Interviewer: The target is a DUF2771 domain-containing protein from Actinopolyspora, possibly a single domain of it: MRRGLTALLALTGILLTGCGAAKQDRPQVTFYAHGESVRVAPVRYCEPLAQECAEPRPDEVRHLTVPADSTMQISVSEEIQTAPWQVVFSYRTASGEQRQGRSEVFSPKERFAYTLDLSEPGARLEQVEVQRYTAVLVDDLESRQFVIGGTWVLKGDRPDPDKS

The starting nanobody, numbered sequentially rather than by an antibody scheme, is: QVQLVESGGGLVQPGGSLRLSCAASGSIFSFVEVGWYRQAPGEQRESVASMIFGEKPKYADSVKGRFTISRDNAKNTVALQMNSLKPEDTAVYYCHAIKPRGTSFRGYWGQGTQVTVSS

Designer: All structures and binding outcomes here are computed predictions, not experimental measurements.

Interviewer: What does I52L, in the binder's CDR2, do?

Designer: Predicted binding is unchanged, so the starting design remains the baseline. Ile52 rests against the target's Leu49 and Arg144. Leucine keeps Leu49 and trades Arg144 for Ala135 and Phe146, so the two greasy side chains seem to serve equally well.

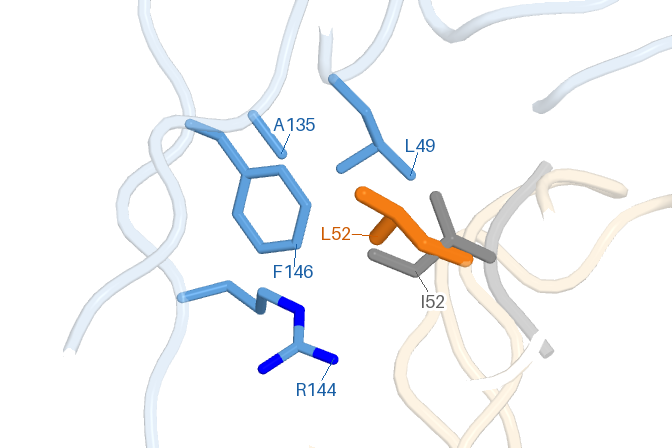
I52L, with the old side chain gray, the new one orange, and the target's Leu49, Ala135, Arg144 and Phe146 blue. The close-ups each come from a single predicted structure, whose polar contacts are dashed; only those that persist from model to model count as bonds in the text.

Interviewer: And F53L, next door?

Designer: The modelled interface deteriorates. The ring of Phe53 sits among the target's Pro48, Ala83, Pro84, Thr134, Ala135 and Phe146, while leucine reaches only Ala83. It is probably too small to fill this largely nonpolar pocket.

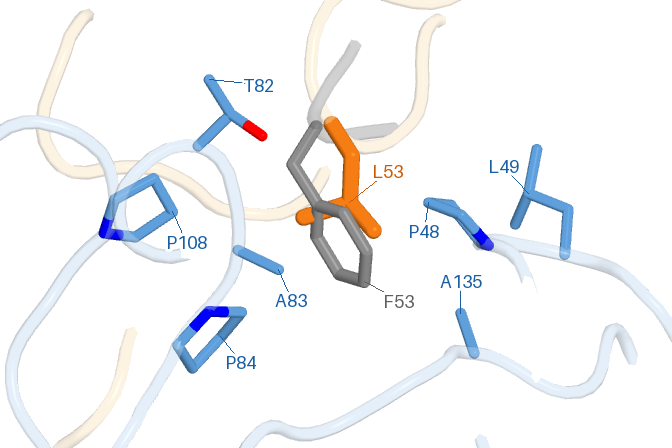
F53L with target residues including Pro48, Ala83, Pro84 and Ala135.

Interviewer: How does a mutant with F29S and S30N, both in CDR1, fare?

Designer: Predicted binding is improved, and it becomes the baseline. Phe29 only grazes the target's Pro108 and Lys109, and serine still brushes Pro108. Ser30 touches and hydrogen-bonds to the target's Glu110, whereas Asn30 makes a backbone hydrogen bond with Ser107. Either shedding an underused ring or shifting that bond could help, and the two can't be separated.

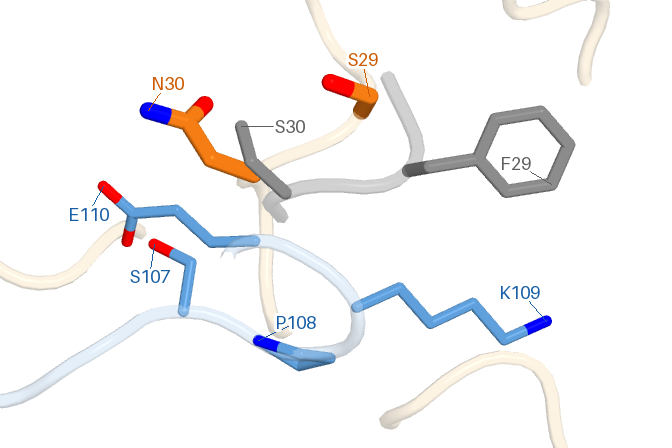
F29S and S30N beside the target's Ser107, Pro108, Lys109 and Glu110.

Interviewer: What about K56F, in CDR2?

Designer: The calculation favors it, so it is carried forward. Lys56 has no lasting contact, but phenylalanine lies against the target's Pro48 and Leu49, and covering that hydrophobic patch plausibly explains the gain. Elsewhere, the binder's Glu55 leaves Leu49, and Asn30 gains a hydrogen bond to the backbone of the target's Pro108. The binder's Arg71 also comes near the target's Lys109, an unwelcome pairing of positive charges.

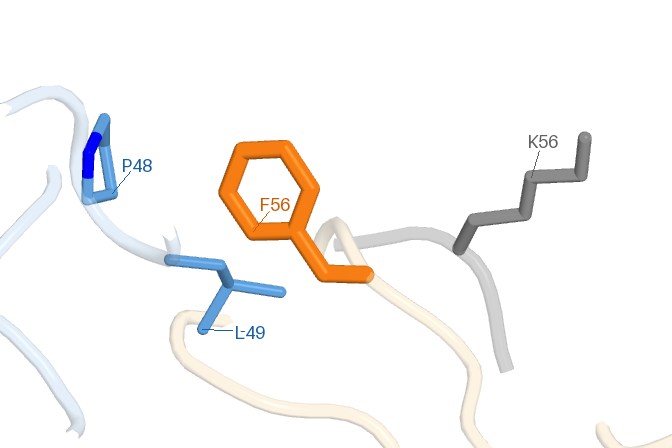
K56F with the target's Pro48 and Leu49.

Interviewer: Suppose N30S is combined with T103S in CDR3.

Designer: Predicted binding is reduced. Asn30 touches the target's Ser107 and bonds to the Pro108 backbone, while serine merely skims both. Thr103 leans on the target's Arg102, but Ser103 makes only faint contact with Arg102 and Val105. Both side chains shrink and lose their hold, so either could be responsible.

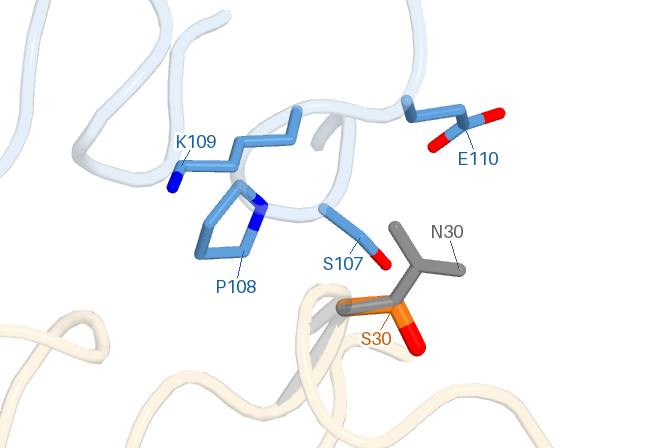
N30S near the target's Ser107, Pro108, Lys109 and Glu110.

Interviewer: What happens with R101S, in CDR3?

Designer: The calculation is indifferent, and the baseline stays. Neither arginine nor serine makes steady contact with the target, which probably explains why losing both bulk and charge matters so little.

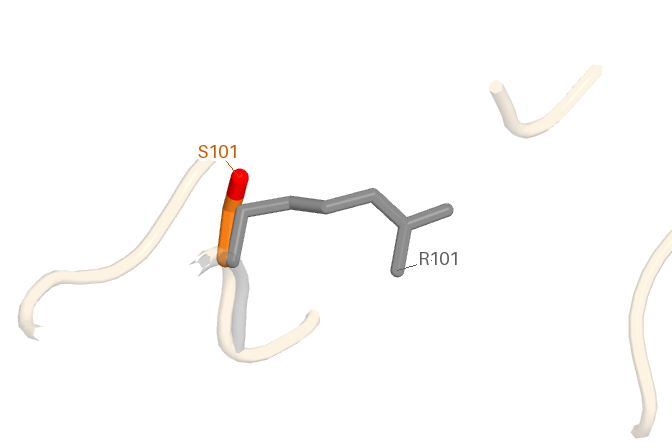
R101S, with no target residue near enough to be drawn.

Interviewer: What does F53L do on the present baseline?

Designer: This time predicted binding is unchanged, and the edit isn't kept. Leucine holds the target's Pro48 and Ala83 but gives up Pro84, Thr134, Ala135 and Phe146, and the binder's Phe56 loses Pro48. The contacts don't explain why this costs so little. The edits gained since may cushion the loss, but that is an inference.

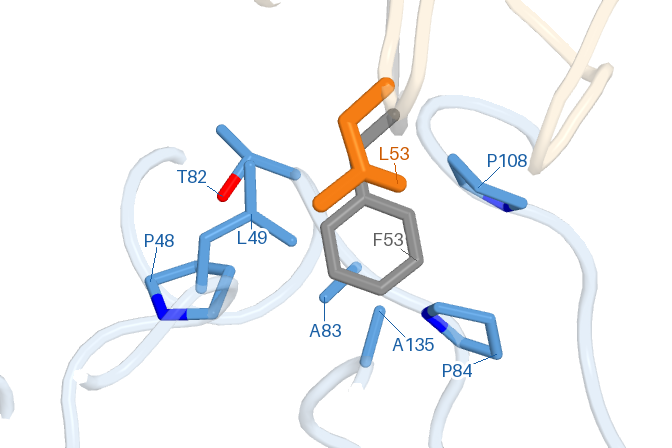
F53L on the updated baseline, with target residues including Pro48, Ala83, Pro84 and Ala135.

Interviewer: And F53M together with P100A, in CDR3?

Designer: The modelled interface is no better or worse, so the baseline holds. Methionine keeps most of the phenylalanine's contacts, exchanging the target's Ala83 for Tyr133. Its long, flexible, nonpolar chain seems able to follow the pocket. Pro100 touches the target's Val105 and Ser107, and alanine retains Val105. The pair is tolerated, though opposing effects could be hidden within it.

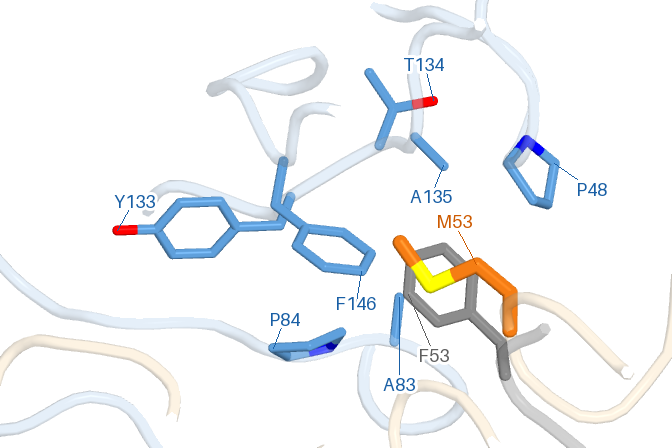
F53M among the target's Pro48, Ala83, Pro84, Tyr133, Thr134, Ala135 and Phe146.

Interviewer: E55K reverses a charge in CDR2. What comes of it?

Designer: Predicted binding stays level, and the edit is dropped. Glu55 just brushes the target's Thr82, and lysine finds no stable partner, so this position looks peripheral. The binder's Arg71 is no longer close to the target's Lys109, but that brings no evident benefit.

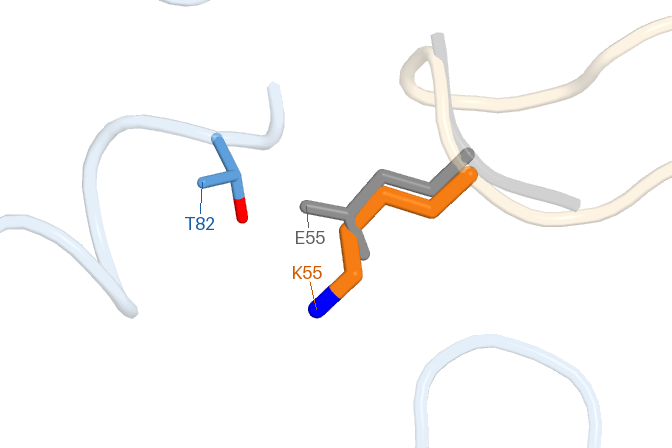
E55K with the target's Thr82.

Interviewer: How about N30S paired with T103P?

Designer: That mutant is disfavored by the calculation. Ser30 makes a backbone hydrogen bond with the target's Ser107, but the asparagine's bond to Pro108 is gone. Proline touches the target's Arg102 as threonine does, while the binder's Phe53 loses Thr134. Both mutants carrying N30S do worse, which suggests asparagine is useful, although each also alters position 103.

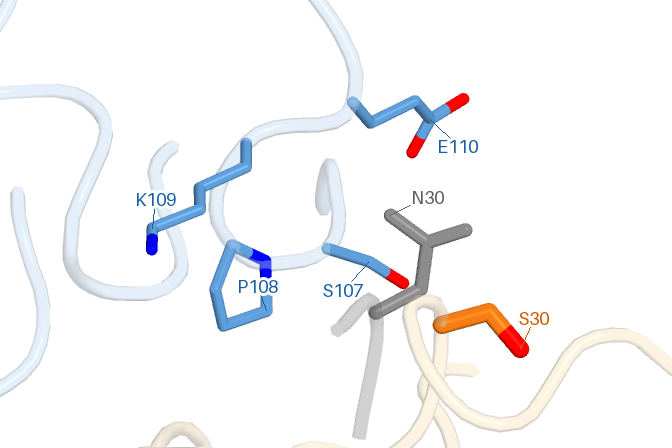
N30S beside the target's Ser107 through Glu110.

Interviewer: What is the result of P100K?

Designer: Predicted binding is sharply reduced. Pro100 fits against the target's Val105 and Ser107, but with lysine the nanobody can't be placed reliably, so there are no new contacts to interpret. Since alanine is tolerated alongside F53M, the trouble is more likely lysine's length or charge than the loss of proline's rigidity.

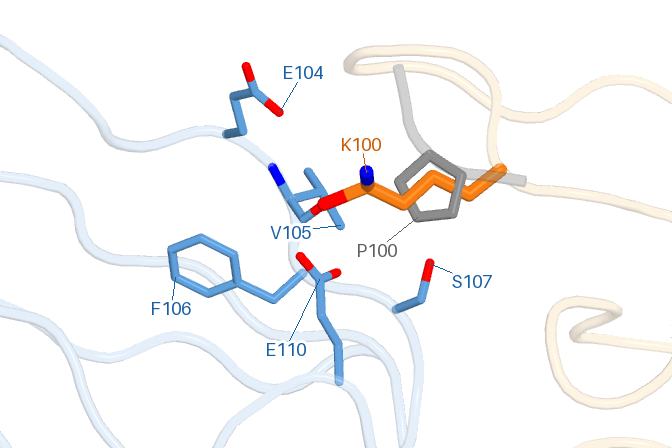
P100K with the target's Glu104, Val105, Phe106, Ser107 and Glu110.

Interviewer: And F105Y, further along CDR3?

Designer: The modelled interface deteriorates greatly. Phe105 nestles among the target's Pro84, Val105, Tyr133 and Phe146, and tyrosine retains only Phe146. The binder's Asn30 loses Ser107 and Pro108, and its Val32 loses Pro108 too. New contacts don't compensate: the binder's Ser29 makes a backbone hydrogen bond with Ser107, and Phe53 and Gly102 engage Tyr133. The hydrophobic site probably has no room or partner for the added hydroxyl.

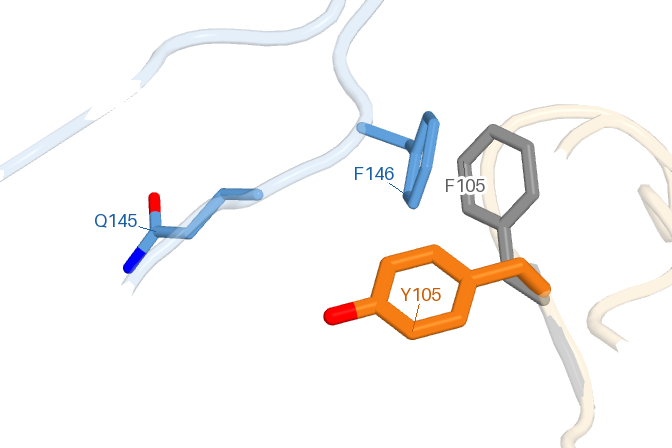
F105Y with the target's Gln145 and Phe146, the old binder laid onto the new pose.

Interviewer: Back in CDR1, what does F31L do?

Designer: Predicted binding is improved, making this mutant the baseline. Both phenylalanine and leucine only graze the target's Pro108, and the binder's Asn30 actually loses its contact with Ser107. The contacts don't account for the gain, though a smaller side chain might let the loop settle more easily.

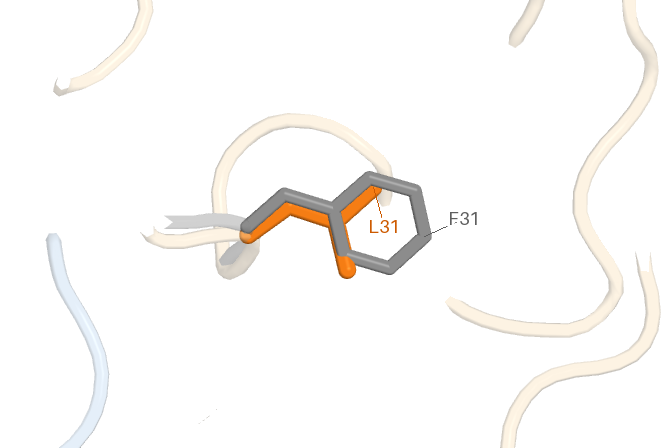
F31L, with no target residue close enough to appear.

Interviewer: What about I52Q?

Designer: The calculation disfavors it. In this baseline, Ile52 rests on the target's Leu49. Glutamine skims Leu49, Ala135, Arg144 and Phe146 without settling against any of them. A polar amide seems a poor match for a spot where isoleucine and leucine both fit.

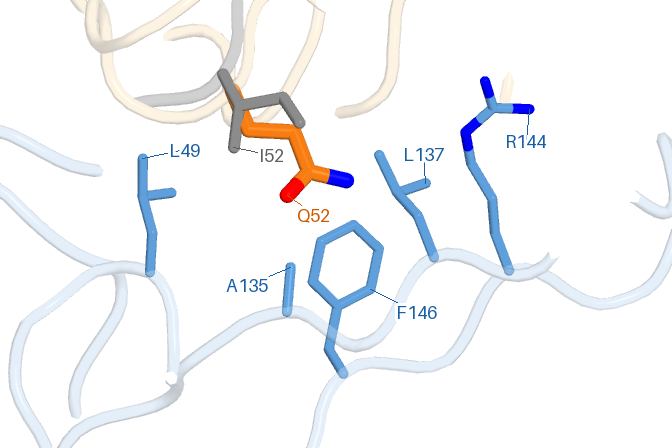
I52Q with the target's Leu49, Ala135, Leu137, Arg144 and Phe146.

Interviewer: How does CDR3 respond to G102M with S104P?

Designer: Predicted binding falls steeply. Gly102 forms a backbone-to-backbone hydrogen bond with the target's Val105, which Ser104 also touches lightly. Neither replacement keeps a steady contact, and the nanobody shifts, with its Val32 leaving the target's Pro108 and its Thr103 leaving Arg102. Replacing glycine and adding proline both restrict backbone shape, so either could distort the loop.

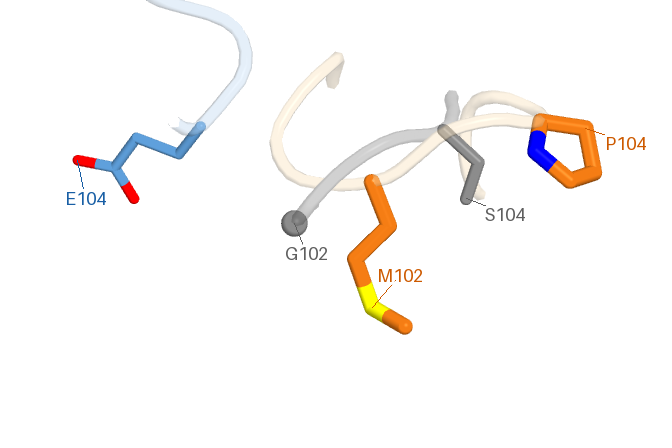
G102M and S104P with the target's Glu104.

Interviewer: And I52G?

Designer: It is strongly disfavored by the calculation. Glycine has no side chain to meet the target's Leu49, and the binding position moves. The binder's Glu33 loses its close contact with the target's Arg144, Phe53 loses Pro48, and Arg71 moves away from Lys109. Taken with the leucine and glutamine results, this suggests that nonpolar bulk at position 52 helps hold CDR2 in place.

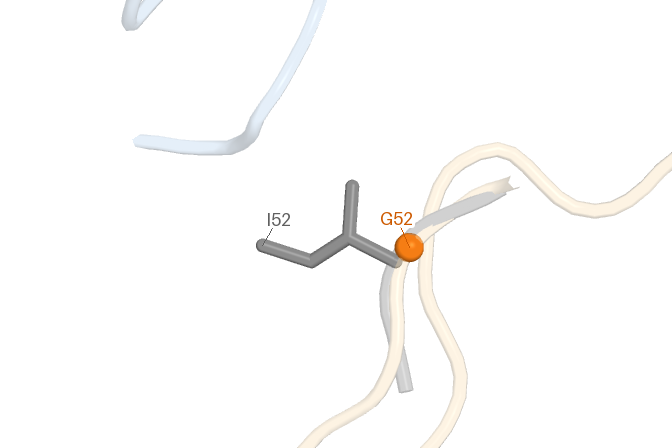
I52G, with the old binder laid onto the new pose and no target residue near enough to be drawn.

Interviewer: What does F53K with F56L give?

Designer: A large reduction in predicted binding. Phe53 fills its pocket and Phe56 covers the target's Pro48 and Leu49, but the mutant has no trustworthy placement. Putting a charge into a pocket that accepts methionine, and sometimes leucine, is a likely cause, although F56L may contribute.

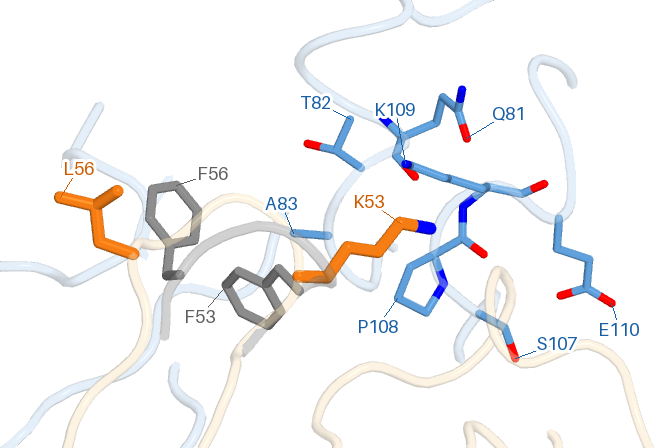
F53K and F56L laid onto the earlier design's pose, with target residues including Thr82, Ala83 and Pro108.

Interviewer: Which design comes out best overall?

Designer: The one carrying F29S, S30N, F31L and K56F. Its predicted binding is greatly improved over the start, and its interface is modelled with confidence. Its sequence is: QVQLVESGGGLVQPGGSLRLSCAASGSISNLVEVGWYRQAPGEQRESVASMIFGEFPKYADSVKGRFTISRDNAKNTVALQMNSLKPEDTAVYYCHAIKPRGTSFRGYWGQGTQVTVSS

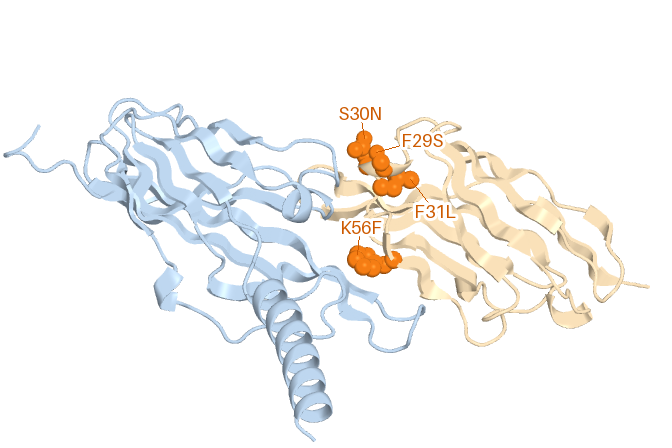
The final complex, with the target pale blue, the binder pale orange and the side chains that differ from the start as orange spheres.

Interviewer: So what does this target want from a binder?

Designer: The predictions favor nonpolar coverage of the surface around the target's Pro48, Leu49, Pro84 and Phe146. On the binder, that means phenylalanine at 105 and 56, isoleucine or leucine at 52, and a large hydrophobic side chain at 53, either phenylalanine or perhaps methionine. The binder's Val32 also touches Pro84, Pro108 and Phe146, and its Glu33 forms a salt bridge with Arg144, though neither is varied here.

Along the target's stretch from Val105 to Pro108, they favor a compact residue at binder position 100, the backbone hydrogen bond from Gly102, and probably asparagine at 30, with Thr103 nearby against the target's Arg102. Leucine is preferred to phenylalanine at 31, while 55 and 101 tolerate the changes tried.

The calculation argues against tyrosine at 105, lysine at 100, and glutamine or glycine at 52. Judging from paired edits, it also argues against a charge at 53 and against restricting the backbone at 102 and 104.